The target is the large ribosomal subunit protein uL4m, a component of the mitochondrial ribosome in bilaterian animals, and the sequence used here may cover only one domain. Its binding site is mostly helical, with nonpolar side chains lying alongside lysines and loop aspartates.

Target sequence: MSIVLGLTSTLSIKLMQDDLHIVKDLVLPVDDPKYLENLVEERCWGPSVLFVDNTDYMERNISIVTDQIKHYNIMPAYGLNVYSMLKHDTLVITVDALKQIEDKLLLALNRSDNERFTSRFVIDTV

The starting design is a 63-residue minibinder that meets this site with its second and third helices.

Starting sequence: MSSEEKLEALIRRMRDYLDSEDLSPRTRRRIRRIIEYLEENPPSEEELEQFFELFKEIVEEDQ

Co-folded model of the target and the binder:
Amino acid sequence: MSIVLGLTSTLSIKLMQDDLHIVKDLVLPVDDPKYLENLVEERCWGPSVLFVDNTDYMERNISIVTDQIKHYNIMPAYGLNVYSMLKHDTLVITVDALKQIEDKLLLALNRSDNERFTSRFVIDTV
Amino acid sequence: MSSEEKLEALIRRMRDYLDSEDLSPRTRRRIRRIIEYLEENPPSEEELEQFFELFKEIVEEDQ
Repeated sequence: MSIVLGLTSTLSIKLMQDDLHIVKDLVLPVDDPKYLENLVEERCWGPSVLFVDNTDYMERNISIVTDQIKHYNIMPAYGLNVYSMLKHDTLVITVDALKQIEDKLLLALNRSDNERFTSRFVIDTV
Repeated sequence: MSSEEKLEALIRRMRDYLDSEDLSPRTRRRIRRIIEYLEENPPSEEELEQFFELFKEIVEEDQ
């Protein structure tokens, strides 16, 4: 239960400080590191960014690119942890990945759907 | 030292660092986030070691 509260607490901190961004997907048109670096700079994310994608479907291009860039990392939803969230400046998570995490958290807390915080998000485009 | 004493020492070191240095807004924000988390979520000894290393890393990056 403490792991659940830690994740909830950290996500709230990131949201309050405008360092949590929810996107529809992490599809990139190319596997070019320059493309992602320019995108991040244009969006004023960073300098370090943690990307979180759906467990069942990790986007190929962004996975290739983040492997090449030390301060950009990607993980599936089930890998999200407090240490990683605090290590990076910006958290970028897909709506589906966040729903997976929230479903797990709500089940663990035995709480109703009306306590969802994801209903309060603005969804950005990558 | 007990885990509670180690936690209090870590938080004190981080707060002292915030007070004693002319820090970038980024570094100040990162350290404040760690403090805020630790004050609400008592860590295991392993997590405490991770956060101490993260603090050291942030300090090194600031230099």

All structures here are modeled, and the changes in binding are computed estimates that no experiment has tested. Each variant makes one or more swaps in the parent, meaning the best binder so far.

Phe51Asp, in helix 3, makes predicted binding far weaker. The parent's phenylalanine rests against target Leu86, whereas the variant cannot be placed reliably on the target. A charge is probably costly on this nonpolar surface, and the starting design remains the parent.

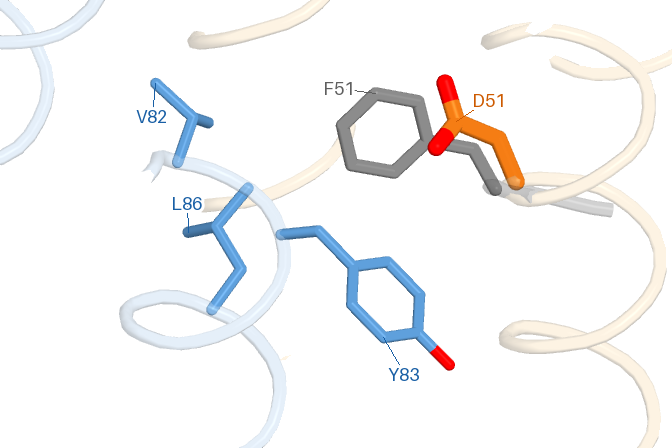
Phe51Asp is overlaid on the parent's pose, with the old side chain gray, the new one orange, and target Val82, Tyr83 and Leu86 blue. Dashes in these pictures mark polar contacts in a single prediction; the discussion ignores those that don't recur across predictions.

With Arg26Tyr, in helix 2, predicted binding is much weaker. Arginine lies against target Pro47 and forms a salt bridge with target Asp89, while tyrosine keeps only the proline contact. Binder Arg30 picks up a bridge to that aspartate, but apparently cannot compensate.

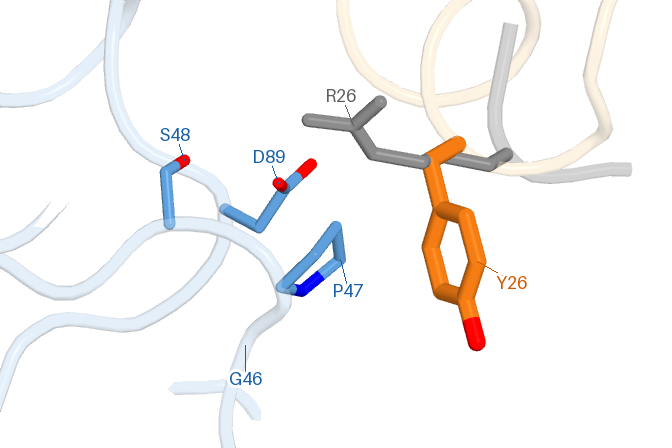
Arg26Tyr is shown with target Pro47, Ser48 and Asp89.

Asn41Val, in the loop after helix 2, gives stronger predicted binding. Asparagine only grazes target Leu5, Gly6 and Ser9, whereas valine settles against the leucine and glycine. A compact nonpolar group plausibly suits the exposed helix surface that a glycine leaves. This variant becomes the parent.

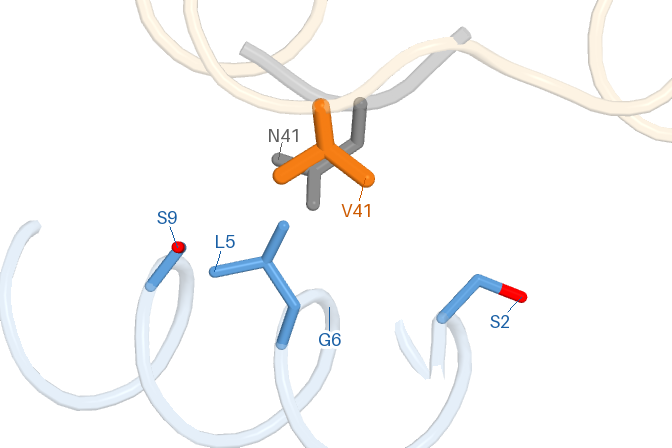
Asn41Val appears beside target Leu5, Gly6 and Ser9.

Glu40Lys reverses a charge in helix 2 and leaves predicted binding about the same. Glutamate's hydrogen bond to target Ser9 gives way to glancing contact with target Leu5 and Ser9, suggesting that the bond contributes little. The parent is kept.

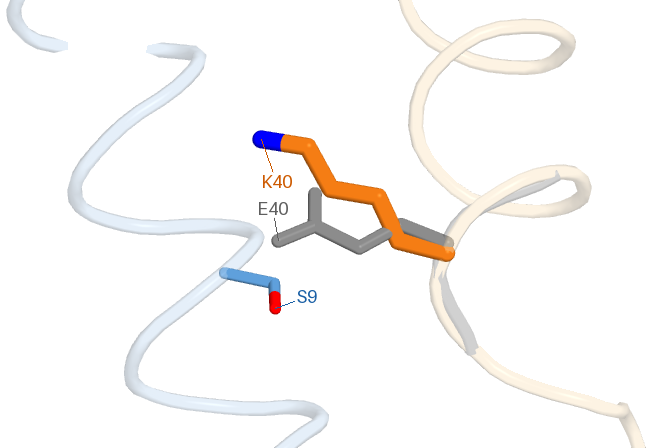
Glu40Lys is drawn with target Ser9.

Pairing Tyr37Val in helix 2 with Glu45Tyr in helix 3 strengthens predicted binding. Valine keeps the old tyrosine's contact with target Leu86 but gives up target Gly6 and Val82, and binder Arg33 rearranges its contacts. Position 45 has no consistent target partner before or after. These contacts do not clearly explain the gain, and both swaps pass into the new parent without either being credited alone.

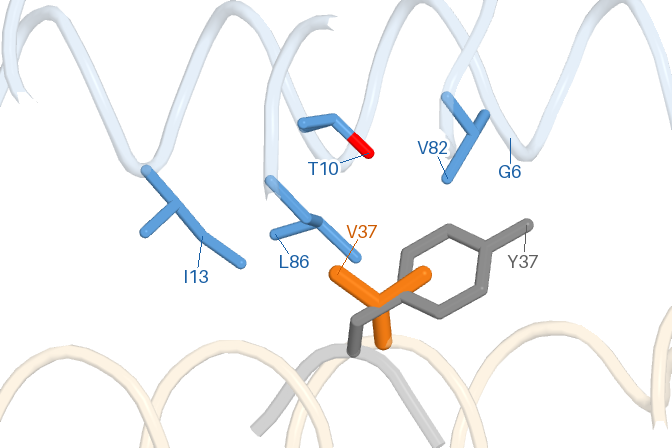
Tyr37Val is shown among target Gly6, Thr10, Ile13, Val82 and Leu86.

Predicted binding is essentially unchanged by Glu40Ile in helix 2 with Gln50Leu in helix 3. Isoleucine trades the hydrogen bond for packing against target Leu5 and Ser9, and leucine meets target Tyr83 as glutamine does. The extra nonpolar character brings no evident benefit, and neither swap is kept.

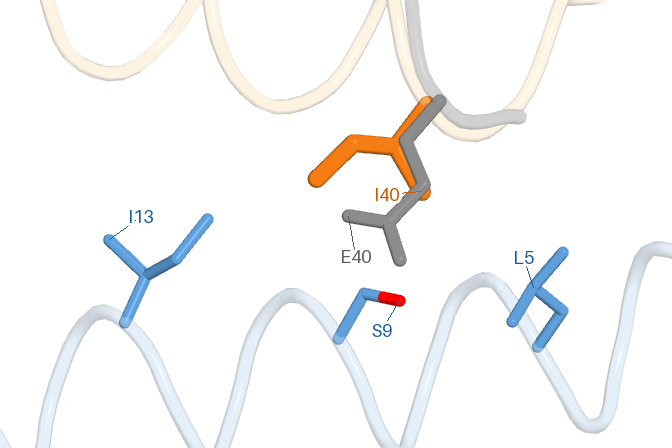
Glu40Ile appears with target Leu5, Ser9 and Ile13.

Glu40Gln has no clear effect on predicted binding. The amide preserves the hydrogen bond to target Ser9, so the negative charge seems dispensable here. The parent retains its glutamate.

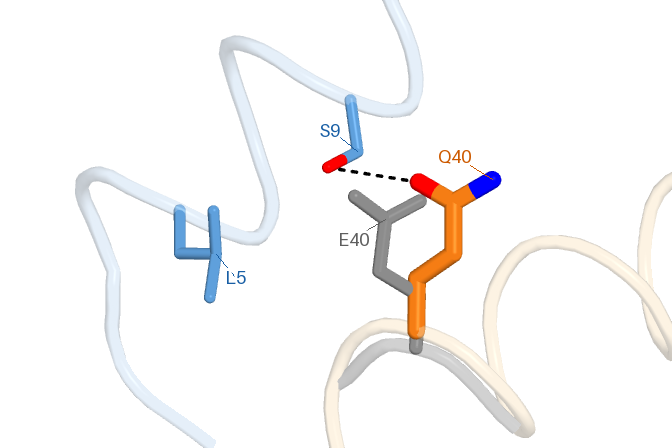
Glu40Gln is drawn beside target Leu5 and Ser9.

Together, the helix 2 swaps Arg26Ile and Glu36Gln weaken predicted binding. Position 36 still touches target Ile13, but isoleucine at 26 keeps only target Pro47 and loses the salt bridge to target Asp89. Binder Arg30 turns from the backbone of target Lys87 toward that aspartate. Losing Arg26 is the likelier cause, although the pair does not isolate it.

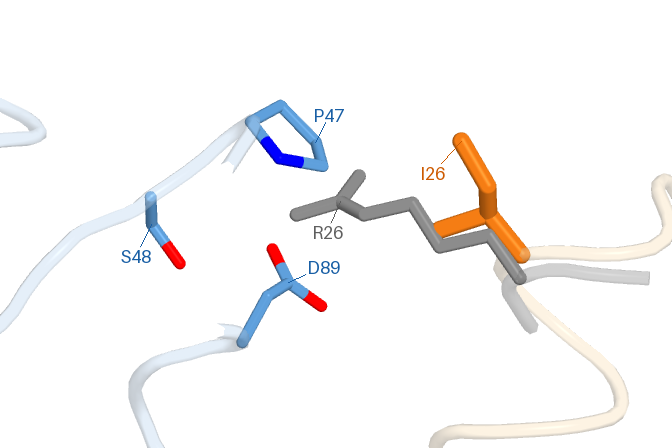
Arg26Ile is shown near target Pro47, Ser48 and Asp89.

The variant carrying Ile34Glu in helix 2 and Phe51His in helix 3 has far weaker predicted binding. In the parent, both positions press against target Leu86, and the phenylalanine also reaches target Val82. Their replacements hardly meet these residues, probably because polar groups make poor partners for a hydrophobic patch.

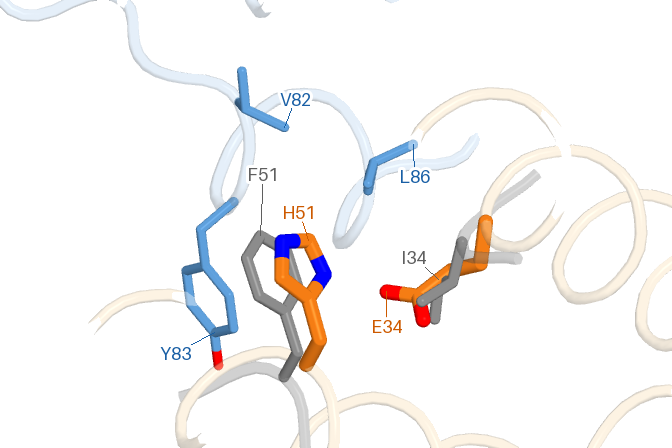
Ile34Glu and Phe51His appear with target Val82, Tyr83 and Leu86.

Leu54Thr, in helix 3, sharply weakens predicted binding. Leucine spans target Tyr83, Leu86 and Lys87, while threonine reaches only Leu86. Binder Arg33 and Val37 also lose packing, so the longer nonpolar side chain may help seat both helices.

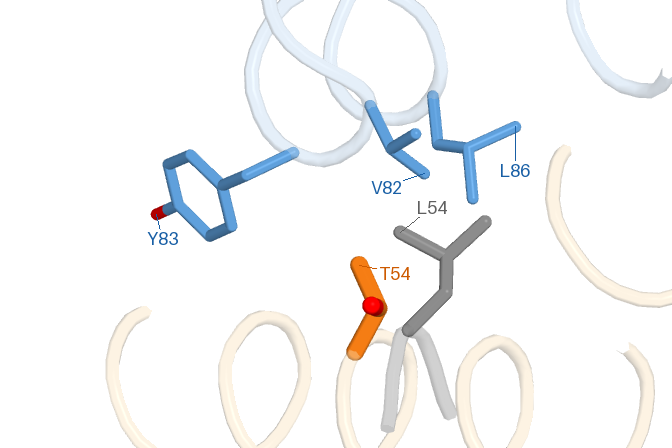
Leu54Thr is shown by target Val82, Tyr83 and Leu86, with the parent overlaid on the variant's pose.

When Phe51Leu and Phe52Leu are combined in helix 3, predicted binding stays about level. Leucine at 51 only brushes target Leu86, binder Ile34 loses its contact there, and position 52 remains without a regular partner. The contacts alone would suggest a loss, but keeping the region nonpolar may be enough. The parent stands.

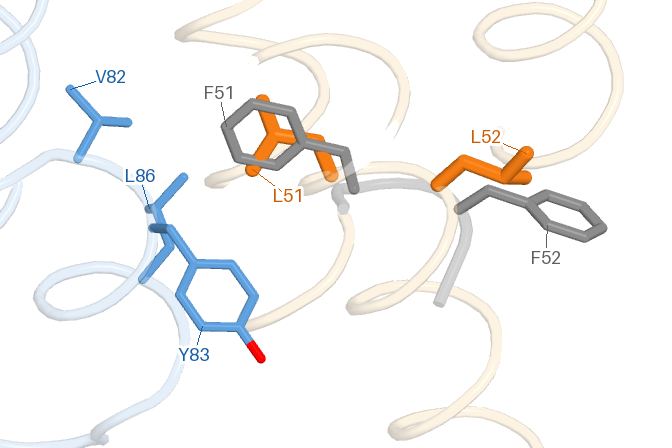
Phe51Leu and Phe52Leu are drawn with target Val82, Tyr83 and Leu86.

Ile11Met in helix 1, together with Glu40Asn in helix 2, makes little difference to predicted binding. Neither residue at 11 consistently meets the target, and the shorter asparagine loses the hydrogen bond to target Ser9, which again appears expendable. Neither swap is carried forward.

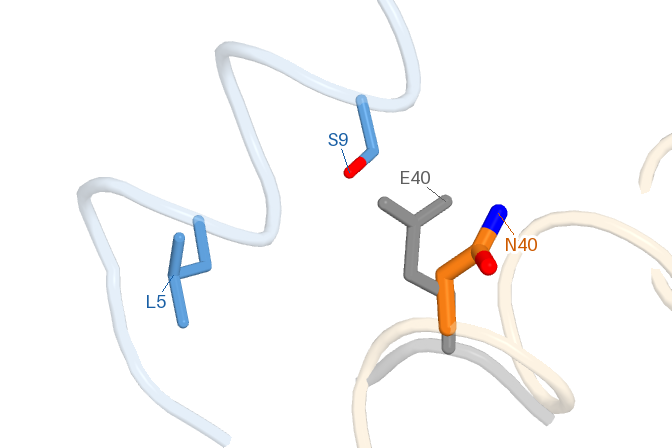
Glu40Asn appears beside target Leu5 and Ser9.

After Arg26Lys, predicted binding is far weaker. The parent's arginine engages target Pro47 and Asp89, but the variant has no dependable modeled placement. Positive charge alone thus seems insufficient. Arginine's flat guanidinium group may supply a reach and hydrogen-bonding geometry that lysine lacks.

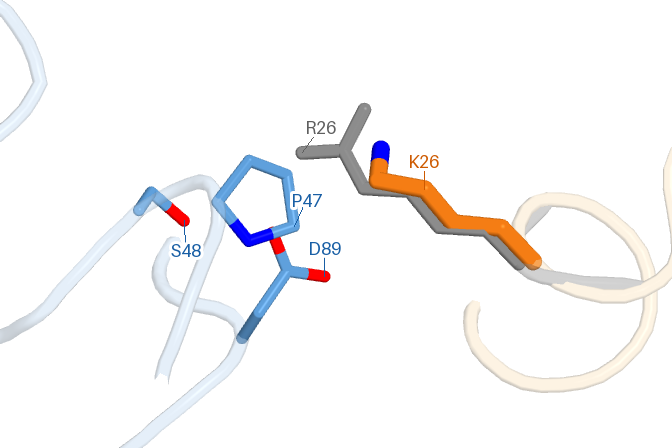
Arg26Lys is shown with target Pro47, Ser48 and Asp89.

Combining Arg26Ala with Leu54Phe gives much weaker predicted binding. The variant's position on the target is too uncertain to assign contacts. Alanine cannot reproduce the salt bridge to target Asp89, and phenylalanine might crowd the leucine's place against target Tyr83, Leu86 and Lys87, but their effects cannot be separated.

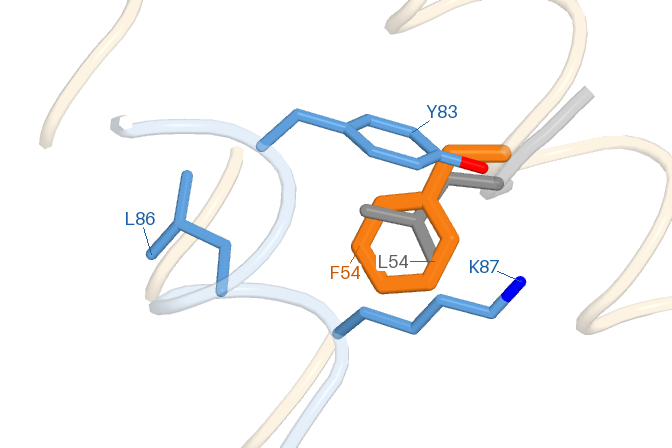
Leu54Phe is drawn among target Tyr83, Leu86 and Lys87.

Glu36Lys, in helix 2, leaves predicted binding much as it is. Both side chains lean on target Ile13, suggesting that the contact depends on their hydrocarbon stems more than their charged tips. The parent keeps Glu36.

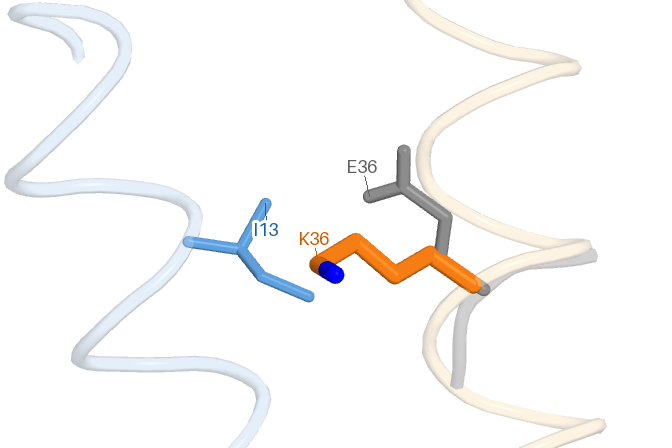
Glu36Lys appears next to target Ile13.

With Arg33Gln and Glu40Lys, both in helix 2, predicted binding is stronger. Arginine at 33 forms a salt bridge with target Asp19 but sits close to the like charge of target Lys14. Glutamine hydrogen-bonds to both and keeps the packing against target Ile13, while binder Arg29 gains a hydrogen bond to the backbone of target Gln17. Lysine at 40 only skims target Leu5. Since Glu40Lys alone is neutral in an earlier parent, relief of repulsion at 33 is the likely explanation. Both swaps enter the new parent.

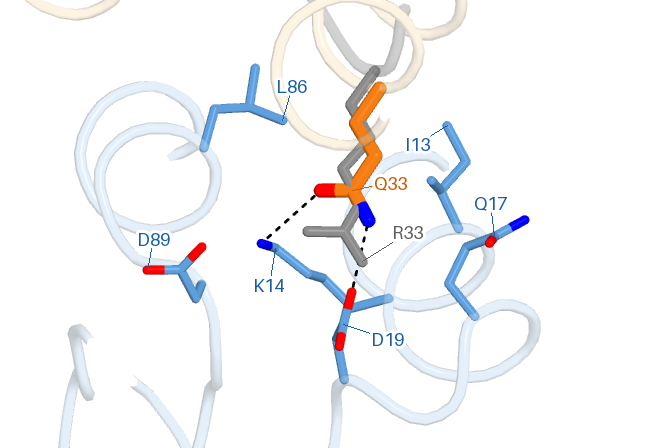
Arg33Gln is shown with target Ile13, Lys14, Gln17 and Asp19.

Ile35Leu in helix 2 and Val41Thr in the loop yield weaker predicted binding. Position 35 has no lasting target contact in either form. Threonine retains valine's contacts with target Leu5 and Gly6 but loses target Met1, whose backbone also loses a hydrogen bond with binder Glu47. Added polarity at 41 may be responsible, though an effect of Leu35 on the binder's fold cannot be excluded.

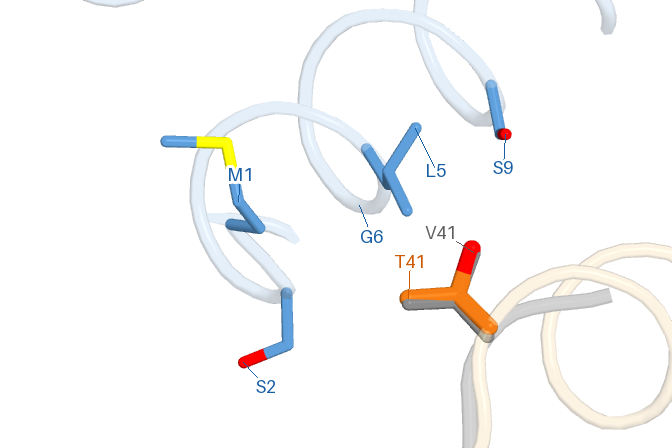
Val41Thr is drawn near target Met1, Leu5, Gly6 and Ser9.

Predicted binding weakens when Arg29Asn in helix 2 accompanies Phe51Ile in helix 3. Asparagine replaces the salt bridge to target Asp19 with a hydrogen bond and no longer reaches target Gln17. Isoleucine loses the ring's packing against target Met1, Val82, Tyr83 and Leu86. Either loss could account for the result.

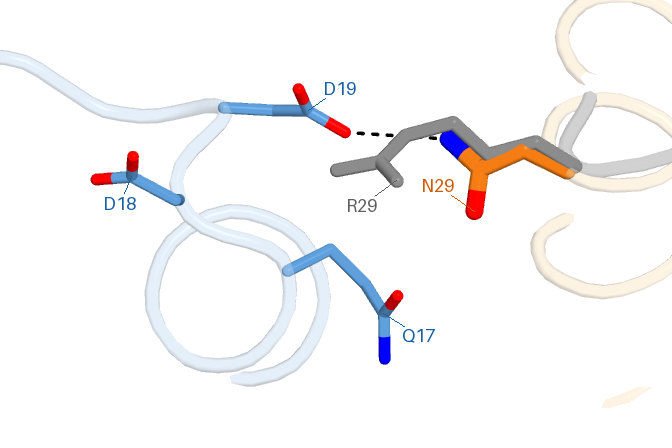
Arg29Asn appears with target Gln17, Asp18 and Asp19.

Arg26Lys with Val41Ser makes predicted binding far weaker. Lysine touches target Pro47 but loses the salt bridge to target Asp89. Serine gives up target Gly6 while gaining hydrogen bonds to target Ser9 and the backbone of target Leu5. Arg26Lys alone is very damaging in an earlier parent and could explain this outcome, leaving the serine's effect unresolved.

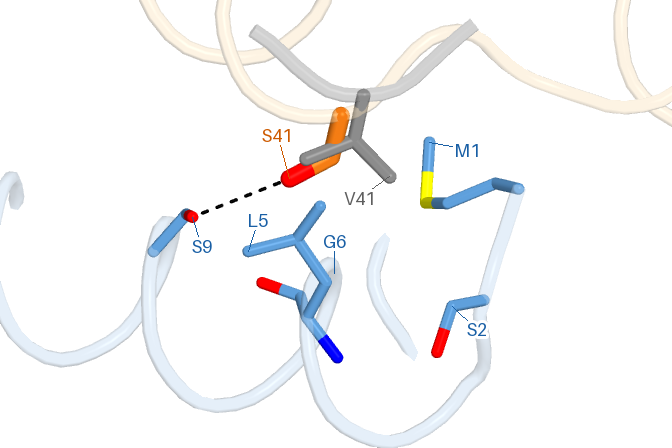
Val41Ser is shown beside target Met1, Leu5, Gly6 and Ser9.

The best design overall carries Arg33Gln, Tyr37Val, Glu40Lys, Asn41Val and Glu45Tyr. Its predicted binding is far stronger than that of the starting design, and its interface is modeled with confidence.

Final sequence: MSSEEKLEALIRRMRDYLDSEDLSPRTRRRIRQIIEVLEKVPPSYEELEQFFELFKEIVEEDQ

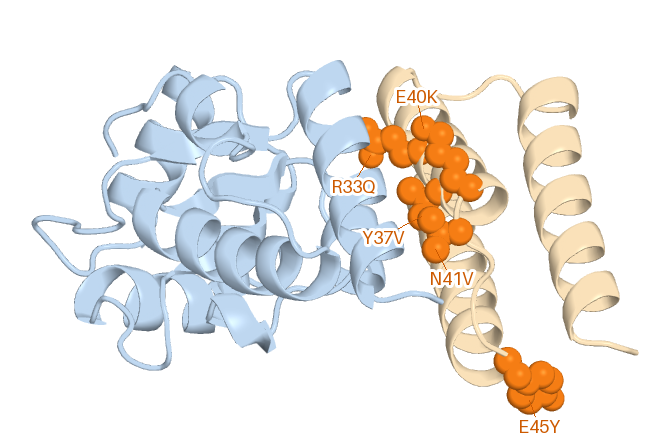
The final complex has the target in pale blue and the binder in pale orange, with side chains that differ from the start as orange spheres.

Against this target, the predictions favor a nonpolar center with carefully matched polar edges. Binder Ile34, Val37, Phe51 and Leu54 gather around target Leu86. Leucine is the preferred residue among those tried at 54, and position 51 accepts phenylalanine or, in one paired swap, leucine. In the binder's loop, valine at 41 extends the packing to target Met1, Leu5 and Gly6.

At the polar edge, the predictions favor arginine specifically at binder position 26, facing target Asp89. They also support, less directly, keeping binder Arg29 beside target Asp19 and placing a neutral hydrogen-bonding residue at 33 between target Lys14 and Asp19. Binder positions 36 and 40 tolerate either charge. The changes to avoid are replacing Arg26, even with lysine, bringing polar or charged groups into the cluster around target Leu86, and probably setting a positive charge against target Lys14.